# Antibody substitutions against a peptidase S24/S26A/S26B/S26C domain-containing protein

The target is a peptidase S24/S26A/S26B/S26C domain-containing protein from Lactobacillaceae.

Target sequence: MHNSDIVISINDEKYTNIELEYSALLTASDNPYLKNDDIICIAKLKKNKLDYIKEKDIVAFTSRDEGFLFHLYRVENLNKLEFQFHPLSDFLSKESFILKKADLEDSALIGKVLYTINRLNNALFINLSYDESPN

Starting antibody Fv, numbered sequentially along each chain: VH: EVQLQESGPSLVKPSQTLSLTCSVTGDSVTNDAWNWIRKFPGNKLEYMGYIWVLGETGYNPSLESRISITRDTSKNQYYLQLNSVTTEDTATYFCAREEPFRGLLYWGQGTTLTVSS VL: QAVVTQESALTTSPGETVTLTCRSSTGAITFANGPNWVQEKPDHLFTGLIGGIAKRVPGVPARFSGSLIGDKAALTITGAQTEDEAIYFCALIQSGLWVFGGGTKLTVL

Predicted structure:
């Protein structure tokens, strides 16, 4: 309760039954939104994944290459039937890929970044993983 | 929660094909990676391989010529086939679910296979 | 393929702190190896304890913690209990496949 504890609550009914995962980000140094040592909060998605994913979301896919357990991508709504996923940096030779929305449920998508927590001089800064709301 | 149960024969003759089933409840075998591991007499663990999203598989190079991992999404099961077994394949075989963000943390109870004439 | 090395056996007493280590022949263990710790109790009962270096599986007692120490992954049991007597395996991801260590038999006397 005391001395710099901060409690963050997700007040959105969409996520009421969604488990949250917190992870330190050690390899995202090349993008404008995520920095090394950020703590990211990920909504774990196991079913109905299409209901949670929209343009400009940041999402996590598992990976079987080079020992990394997951990678982060920005979502592009390519057309009615497909998303394109853009890696947050060019490191690790990851490339953009296209996935049919119908295949999303059975894909390697495991979560959506909801916010990040940045540490600066014993302070915590909360950065929502966002696009701004559309106007 | 997720539960895994191995089933299959307890005895197989040399040169035959071992076939094991992992029955899964509480999650879909189309999500994440689903693994086979074996433990030899003498407490050595060997990772055998996985089946992953969209049916992609990966195998331990030492087994690659003999192993096949498949699944049946309608039954929510995945399978191990190991061809041309020898007595050195005698082990307890485990299926295991890979937990996203964390790793290989949910194991079945194992099924013991003896390869003997 | 890498060789993953663990102490073959360690002995501790109830209430003491013990640290098990895990080393890779290919170099320093990093987050990319996703170090896991699994406990085996009699009758082939495998229970995951720690994944992704330090992430405790829900329900695992707080006395279990994971870390990196120098080039190694470590499992620390703070205030060991007699029920912690077990074999502990380290597992690392290398090239998309898991590689297990030889296991450490922990005796609690």
């Amino acid at each position: 309760m005391h001395n710099s504890d901060i409690v963050i609550s997700i007040n959105d009914e969409k996520y009421t039954n969604i488990e949250l995962e917190y992870s330190a980000l050690l390899t995202a140094s090349d993008n404008p939104y995520l920095k090394n040592d950020d703590i990211i909060c990920i909504a774990k998605l196991k079913k109905n994944k299409l209901d949670y994913i929209k343009e400009k979301d940041i999402v996590a896919f598992t990976s079987r290459d080079e020992g990394f357990l997951f990678h982060l991508y920005r979502v592009e709504n390519l057309n009615k039937l497909e998303f394109q996923f853009h890696p947050l940096s060019d490191f690790l030779s990851k490339e953009s890929f296209i996935l049919k929305k119908a295949d999303l449920e059975d894909s390697a998508l495991i979560g959506k970044v909801l916010y990040t927590i940045n540490r600066l001089n014993n302070a915590l800064f909360i950065n929502l993983s966002y696009d701004e709301s559309p106007n | 929660e997720v539960q895994l149960q191995e089933s299959g024969p307890s005895l197989v003759k040399p040169s035959q094909t071992l076939s094991l089933t992992c029955s899964v409840t509480g999650d879909s075998v189309t999500n994440d990676a689903w693994n086979w591991i074996r433990k030899f007499p003498g407490n050595k663990l060997e990772y055998m391989g996985y089946i992953w999203v969209l049916g992609e598989t990966g195998y331990n190079p030492s087994l690659e010529s003999r192993i096949s991992i498949t699944r049946d999404t309608s039954k929510n099961q995945y399978y191990l086939q190991l061809n041309s077994v020898t007595t050195e394949d005698t082990a307890t075989y485990f299926c295991a679910r890979e937990e996203p963000f964390r790793g290989l943390l949910y194991w079945g109870q194992g099924t013991t296979l003896t390869v003997s004439s | 393929q890498a060789v993953v090395t663990q102490e073959s056996a360690l002995t501790t007493s109830p209430g003491e702190t013990v640290t098990l280590t895990c080393r890779s022949s290919t170099g320093a263990i990093t987050f990319a190896n996703g170090p896991n710790w699994v406990q085996e109790k009699p009758d082939h009962l495998f229970t995951g304890l720690i994944g992704g270096i330090a992430k405790r599986v829900p329900g695992v007692p707080a006395r279990f913690s994971g870390s990196l120490i120098g080039d190694k992954a470590a499992l620390t049991i703070t205030g060991a209990q007699t029920e912690d007597e077990a074999i502990y395996f380290c597992a690392l991801i290398q090239s998309g496949l898991w590689v297990f260590g030889g296991g450490t038999k922990l005796t609690v006397l």

All structures and binding outcomes here are computer predictions, not measurements.

1. For predicted binding, is heavy-chain V53L/F101Y an upgrade or a downgrade? A downgrade, so the starting design remains the parent sequence, the best so far and the base for the next round. Heavy-chain Leu53 keeps target Ala108 but loses Ser107, and neighboring heavy-chain Trp52 loses target Ser63 and Ala108. Heavy-chain Tyr101 meets the same residues as phenylalanine, though its hydroxyl may suit the nonpolar target Ile42, Phe70 and Ile110 less well. Either substitution could be responsible.

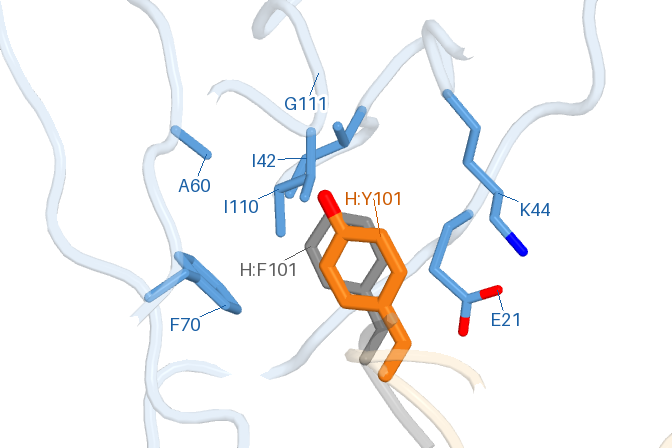
Heavy-chain F101Y, with the old side chain gray, the new one orange and target residues, including Ile42, Phe70 and Ile110, blue. In every panel, a dashed line is a polar contact in that particular model; the text follows the consensus of the predictions, so the two can differ.

2. Would heavy-chain E98D with light-chain K55N be a step backward? Yes, predicted binding worsens, and the pair is dropped. The shorter heavy-chain Asp98 still forms a salt bridge with target Arg64. Neutral light-chain Asn55 gives up lysine's bridge to target Glu21 and only grazes Tyr22, a plausible source of the decline.

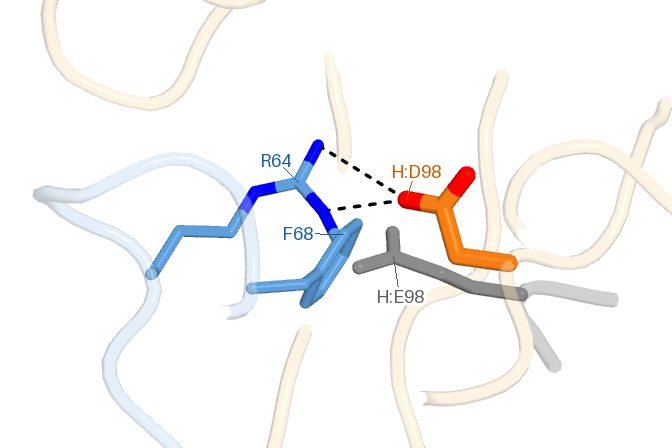
Heavy-chain E98D beside target Arg64 and Phe68.

3. True or false: heavy-chain A33K/L54V changes predicted binding very little. False; it deteriorates, and the parent sequence stays. Both positions go from marginal to closer contact: heavy-chain Lys33 hydrogen-bonds to the target Ser63 backbone, and Val54 rests against target Ser107. However, target Arg64 loses its bonds to heavy-chain Glu98 and light-chain Gly96, perhaps because the added positive charge displaces it.

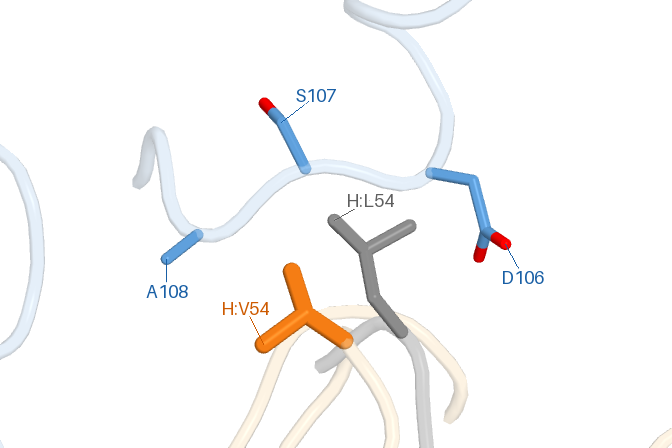
Heavy-chain L54V beside target Asp106, Ser107 and Ala108.

4. Is heavy-chain L54I with light-chain S95H an upgrade or a downgrade? A predicted downgrade, so neither is kept. Heavy-chain Ile54 settles against target Ser107 and Ala108, where leucine only brushed Asp106, and light-chain His95 gains faint contact with target Arg64 and Gly67. Losses elsewhere may outweigh this: heavy-chain Val53 leaves target Ser107, and heavy-chain Asn31 loses its hydrogen bond to target Lys46.

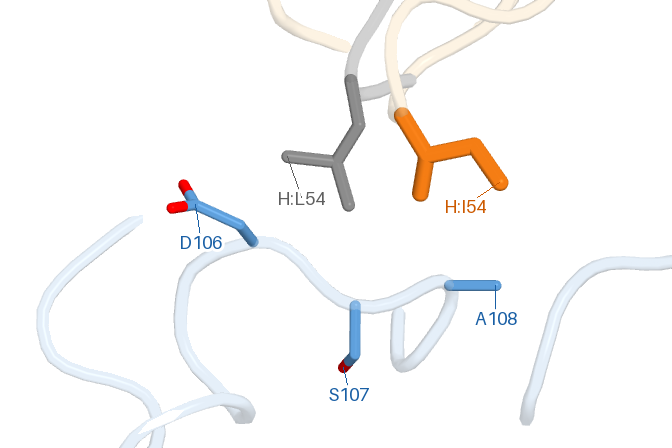
Heavy-chain L54I near target Asp106, Ser107 and Ala108, with the old binder overlaid on the new pose.

5. Would heavy-chain T30I/Y50K be a step backward? Yes, modelled binding weakens, and both are discarded. Heavy-chain Ile30 touches target Asp106 as threonine did, but Lys50 abandons tyrosine's contact with target Arg64. That arginine gains a salt bridge to heavy-chain Glu56 while losing heavy-chain Glu98 and light-chain Gly96. As in round 3, a nearby lysine may unsettle it.

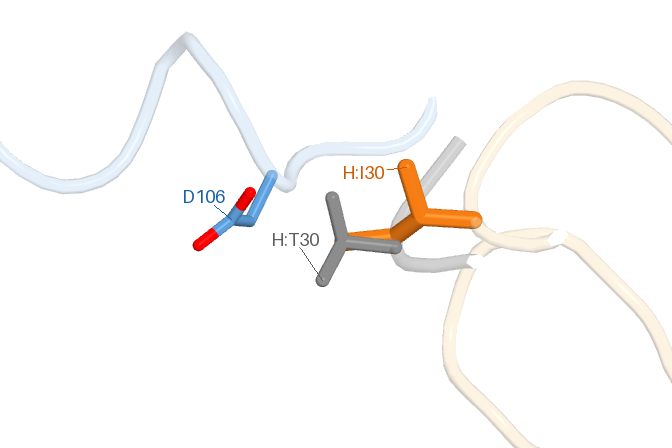
Heavy-chain T30I beside target Asp106.

6. True or false: heavy-chain L54R with light-chain F31L changes predicted binding very little. False; it improves, and this variant becomes the parent sequence. Where leucine hardly reached the target, heavy-chain Arg54 lies against target Asp103 and Asp106 and hydrogen-bonds to their backbones, placing positive charge at an acidic patch. Heavy-chain Glu99 also gains a salt bridge to target Lys46. Light-chain Leu31 exchanges phenylalanine's contact with target Leu26 for a glancing one with Phe68. Neither substitution can be credited alone.

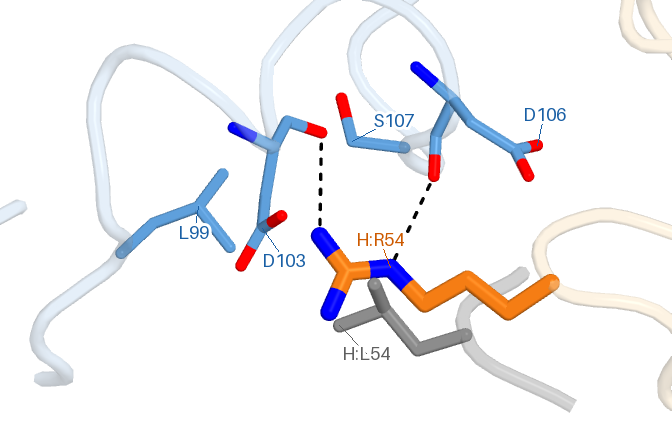
Heavy-chain L54R beside target Leu99, Asp103, Asp106 and Ser107.

7. Is light-chain A32G/G96A an upgrade or a downgrade? Neither; the prediction is a sideways move, and the parent sequence stays. Light-chain Gly32 loses alanine's backbone hydrogen bond with target Phe68 and its close fit against Leu69. Light-chain Ala96 loses the bond to the backbone of target Arg64, but still hydrogen-bonds to that residue and now leans against it, which may compensate.

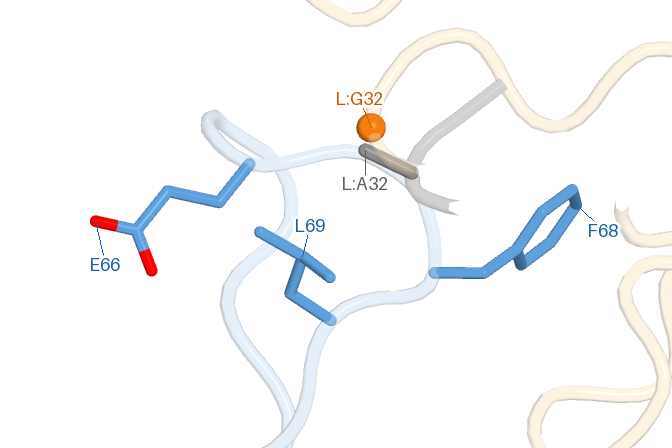
Light-chain A32G beside target Glu66, Phe68 and Leu69.

8. Would heavy-chain E99T/F101P set this binder back? Yes, computed binding worsens, so the pair is rejected. Short, neutral heavy-chain Thr99 loses glutamate's salt bridges to target Lys44 and Lys46. Heavy-chain Pro101 retains target Glu21, Phe70 and Ile110 but no longer reaches Ile42 or Lys44. Lost charge pairing and reduced nonpolar coverage may both matter.

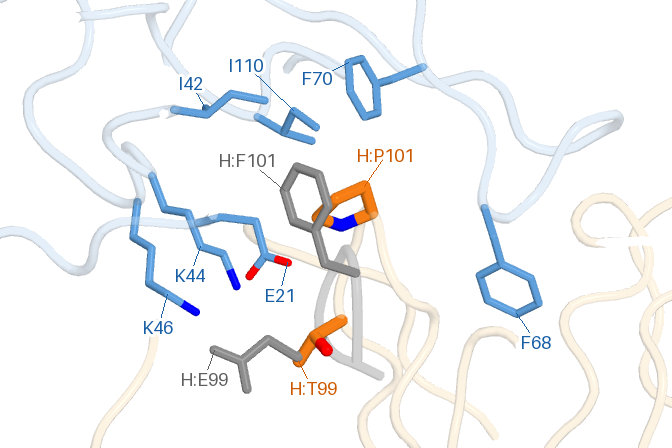
Heavy-chain E99T/F101P with target residues including Ile42, Lys44, Lys46 and Phe70.

9. True or false: heavy-chain R54P with light-chain R56K changes predicted binding very little. True, and the parent sequence is retained. Light-chain position 56 makes no lasting target contact with either side chain. Heavy-chain Pro54 loses arginine's hydrogen bonds to target Asp103 and Asp106, while heavy-chain Val53 gains target Ala108. The contacts do not readily explain this tolerance, which suggests that arginine is not essential here.

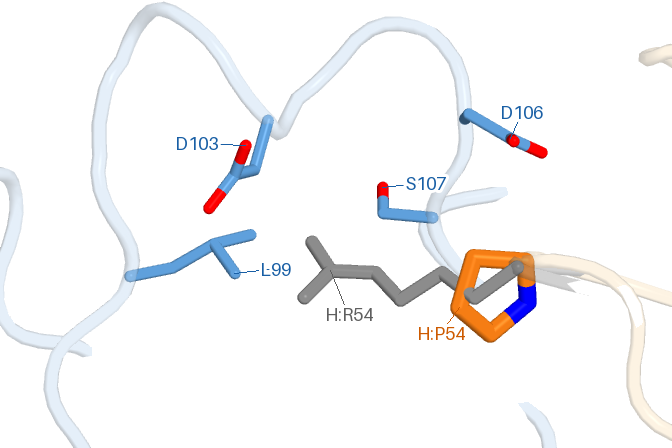
Heavy-chain R54P beside target Leu99, Asp103, Asp106 and Ser107.

10. Is heavy-chain P100T with light-chain S95W an upgrade or a downgrade? Neither; predicted binding stays about level, and the pair is not adopted. Heavy-chain Thr100 preserves proline's contact with target Ile110 and adds a backbone hydrogen bond to Lys44. Light-chain Trp95, like serine, merely skims the target. The new bond may be offset by losses, including heavy-chain Phe101's contact with target Ile42.

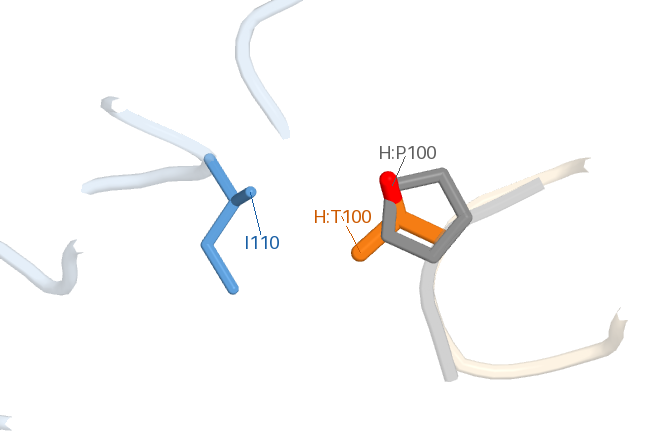
Heavy-chain P100T beside target Ile110.

11. Would heavy-chain V53T with light-chain W98Y be a step backward? No, the prediction is more like standing still, and the parent sequence carries on. Heavy-chain Thr53, similar in shape to valine, still meets target Ser107. Light-chain Tyr98, aromatic like tryptophan, still meets target Phe68. These conserved contacts probably explain the tolerance.

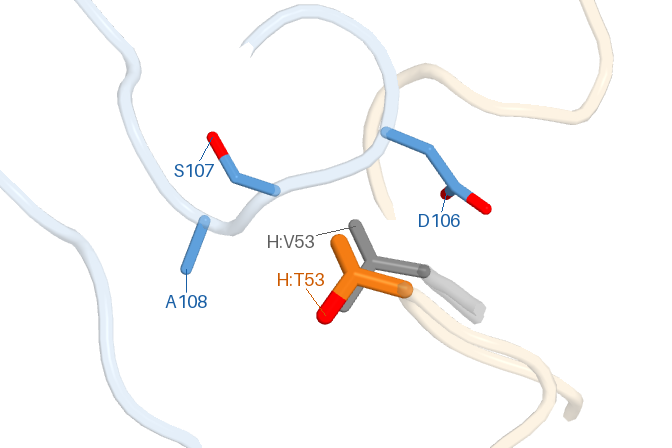
Heavy-chain V53T beside target Asp106, Ser107 and Ala108.

12. True or false: heavy-chain R102Y with light-chain A32S changes predicted binding very little. False; it improves, and both join the parent sequence. Heavy-chain Arg102 formed a salt bridge with target Glu21 but sat near the positive Lys44. Tyrosine lies against that glutamate and hydrogen-bonds to it, plausibly relieving repulsion. Light-chain Ser32 moves its backbone hydrogen bond from target Phe68 to Gly67 and loses Leu69. Heavy-chain Asp27 and Asn31 also gain bonds to target Lys46 and Lys49, respectively, so the benefit may have several sources.

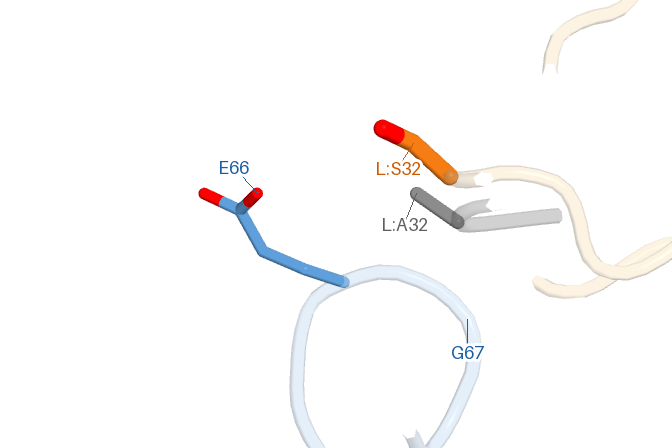
Light-chain A32S near target Glu66 and Gly67, with the old binder overlaid on the new pose.

13. Is heavy-chain F101G with light-chain S32D an upgrade or a downgrade? A downgrade in modelled binding, so both are dropped. Without a side chain, heavy-chain Gly101 loses the ring's contacts with target Glu21, Ser23, Ile42, Phe70 and Ile110, the likeliest cause. Light-chain Asp32 keeps the backbone bond to target Gly67, although its charge may be unwelcome near Glu66.

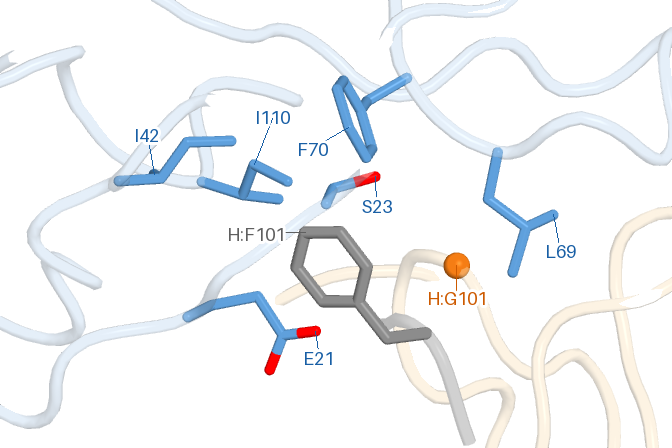
Heavy-chain F101G with target residues including Glu21, Ile42, Phe70 and Ile110.

14. Would heavy-chain T30I/R54F be a step backward? Yes, binding is predicted to worsen, and the parent sequence stands. Heavy-chain Ile30 maintains contact with target Asp106. Heavy-chain Phe54 covers target Asp103, Asp106 and Ser107 but cannot form the salt bridge that arginine now makes with Asp103. Heavy-chain Arg71 also loses its bridge to target Asp106. A nonpolar ring may suit these acids poorly, but T30I, also present in round 5, could share the blame.

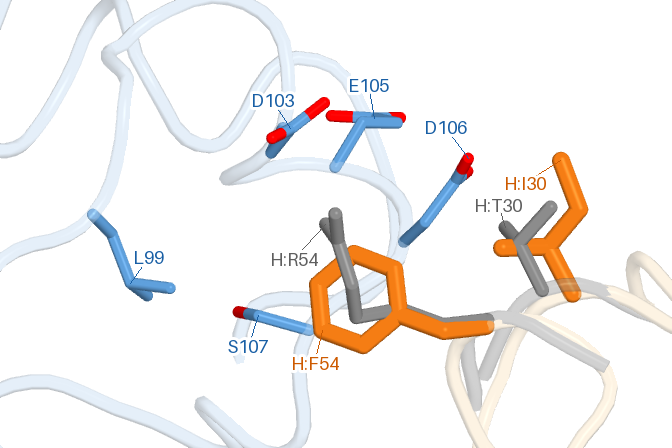
Heavy-chain T30I/R54F with target residues including Asp103, Glu105 and Asp106.

15. True or false: heavy-chain D27W/E98Q changes predicted binding very little. False; it deteriorates sharply, and the pair is discarded. Heavy-chain Trp27 rests against target Lys46 without aspartate's salt bridge. Heavy-chain Gln98 keeps target Phe68 but reduces the bridge with Arg64 to a hydrogen bond. The antibody shifts position, and heavy-chain Thr30, Asn31 and Val53 lose contacts. Together, the acids may help anchor the binder to these basic residues.

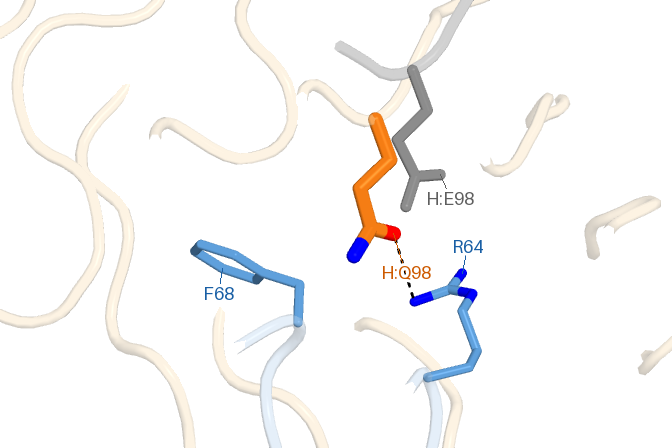
Heavy-chain E98Q beside target Arg64 and Phe68.

16. Is heavy-chain F101L with light-chain S32R an upgrade or a downgrade? Neither; it is a predicted sideways move and is not carried forward. Heavy-chain Leu101 keeps target Glu21 and Phe70 but loses Ser23, Ile42 and Ile110. Light-chain Arg32 retains the backbone bond to target Gly67 and adds a salt bridge to Glu66, which may make up for the smaller hydrophobic contact.

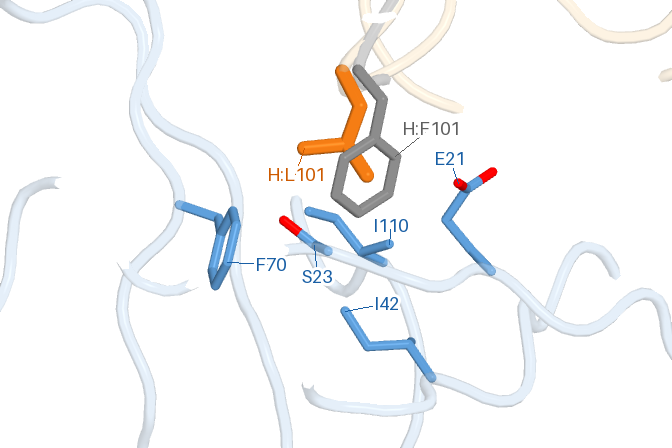
Heavy-chain F101L beside target Glu21, Ser23, Ile42, Phe70 and Ile110.

The best design comes from round 12 and carries heavy-chain L54R/R102Y and light-chain F31L/A32S. Its predicted binding is far better than the starting antibody's, with moderate confidence in the modelled interface.

Final sequence: VH: EVQLQESGPSLVKPSQTLSLTCSVTGDSVTNDAWNWIRKFPGNKLEYMGYIWVRGETGYNPSLESRISITRDTSKNQYYLQLNSVTTEDTATYFCAREEPFYGLLYWGQGTTLTVSS VL: QAVVTQESALTTSPGETVTLTCRSSTGAITLSNGPNWVQEKPDHLFTGLIGGIAKRVPGVPARFSGSLIGDKAALTITGAQTEDEAIYFCALIQSGLWVFGGGTKLTVL

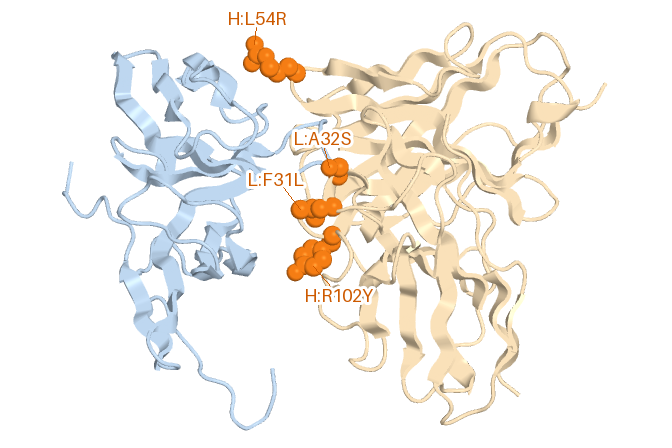
The whole final complex, with the target pale blue, the binder pale orange and the side chains that differ from the start as orange spheres.

The predictions favor acids facing the target's basic residues: heavy-chain Glu98 at target Arg64, heavy-chain Glu99 at target Lys44 and Lys46, and heavy-chain Asp27 at target Lys46. They also favor a sizeable hydrophobic side chain at heavy-chain 101, with phenylalanine covering target Ile42, Phe70 and Ile110. Aromatic heavy-chain Tyr50 and Trp52 lie against target Arg64, while neutral heavy-chain Tyr102 and positive light-chain Lys55 engage target Glu21.

Arginine at heavy-chain 54 suits target Asp103 and Asp106, although a proline variant fares about as well. Light-chain Leu31 supplies nonpolar contact with target Leu26 and Leu69, and an aromatic at light-chain 98 meets target Phe68. Light-chain 32 bonds through its backbone and accepts several side chains.

Because every round pairs substitutions, these preferences remain inferences. The predictions argue against neutralizing the heavy-chain acids, placing lysine near target Arg64, removing the charge at light-chain 55, or reducing heavy-chain Phe101 to glycine or proline.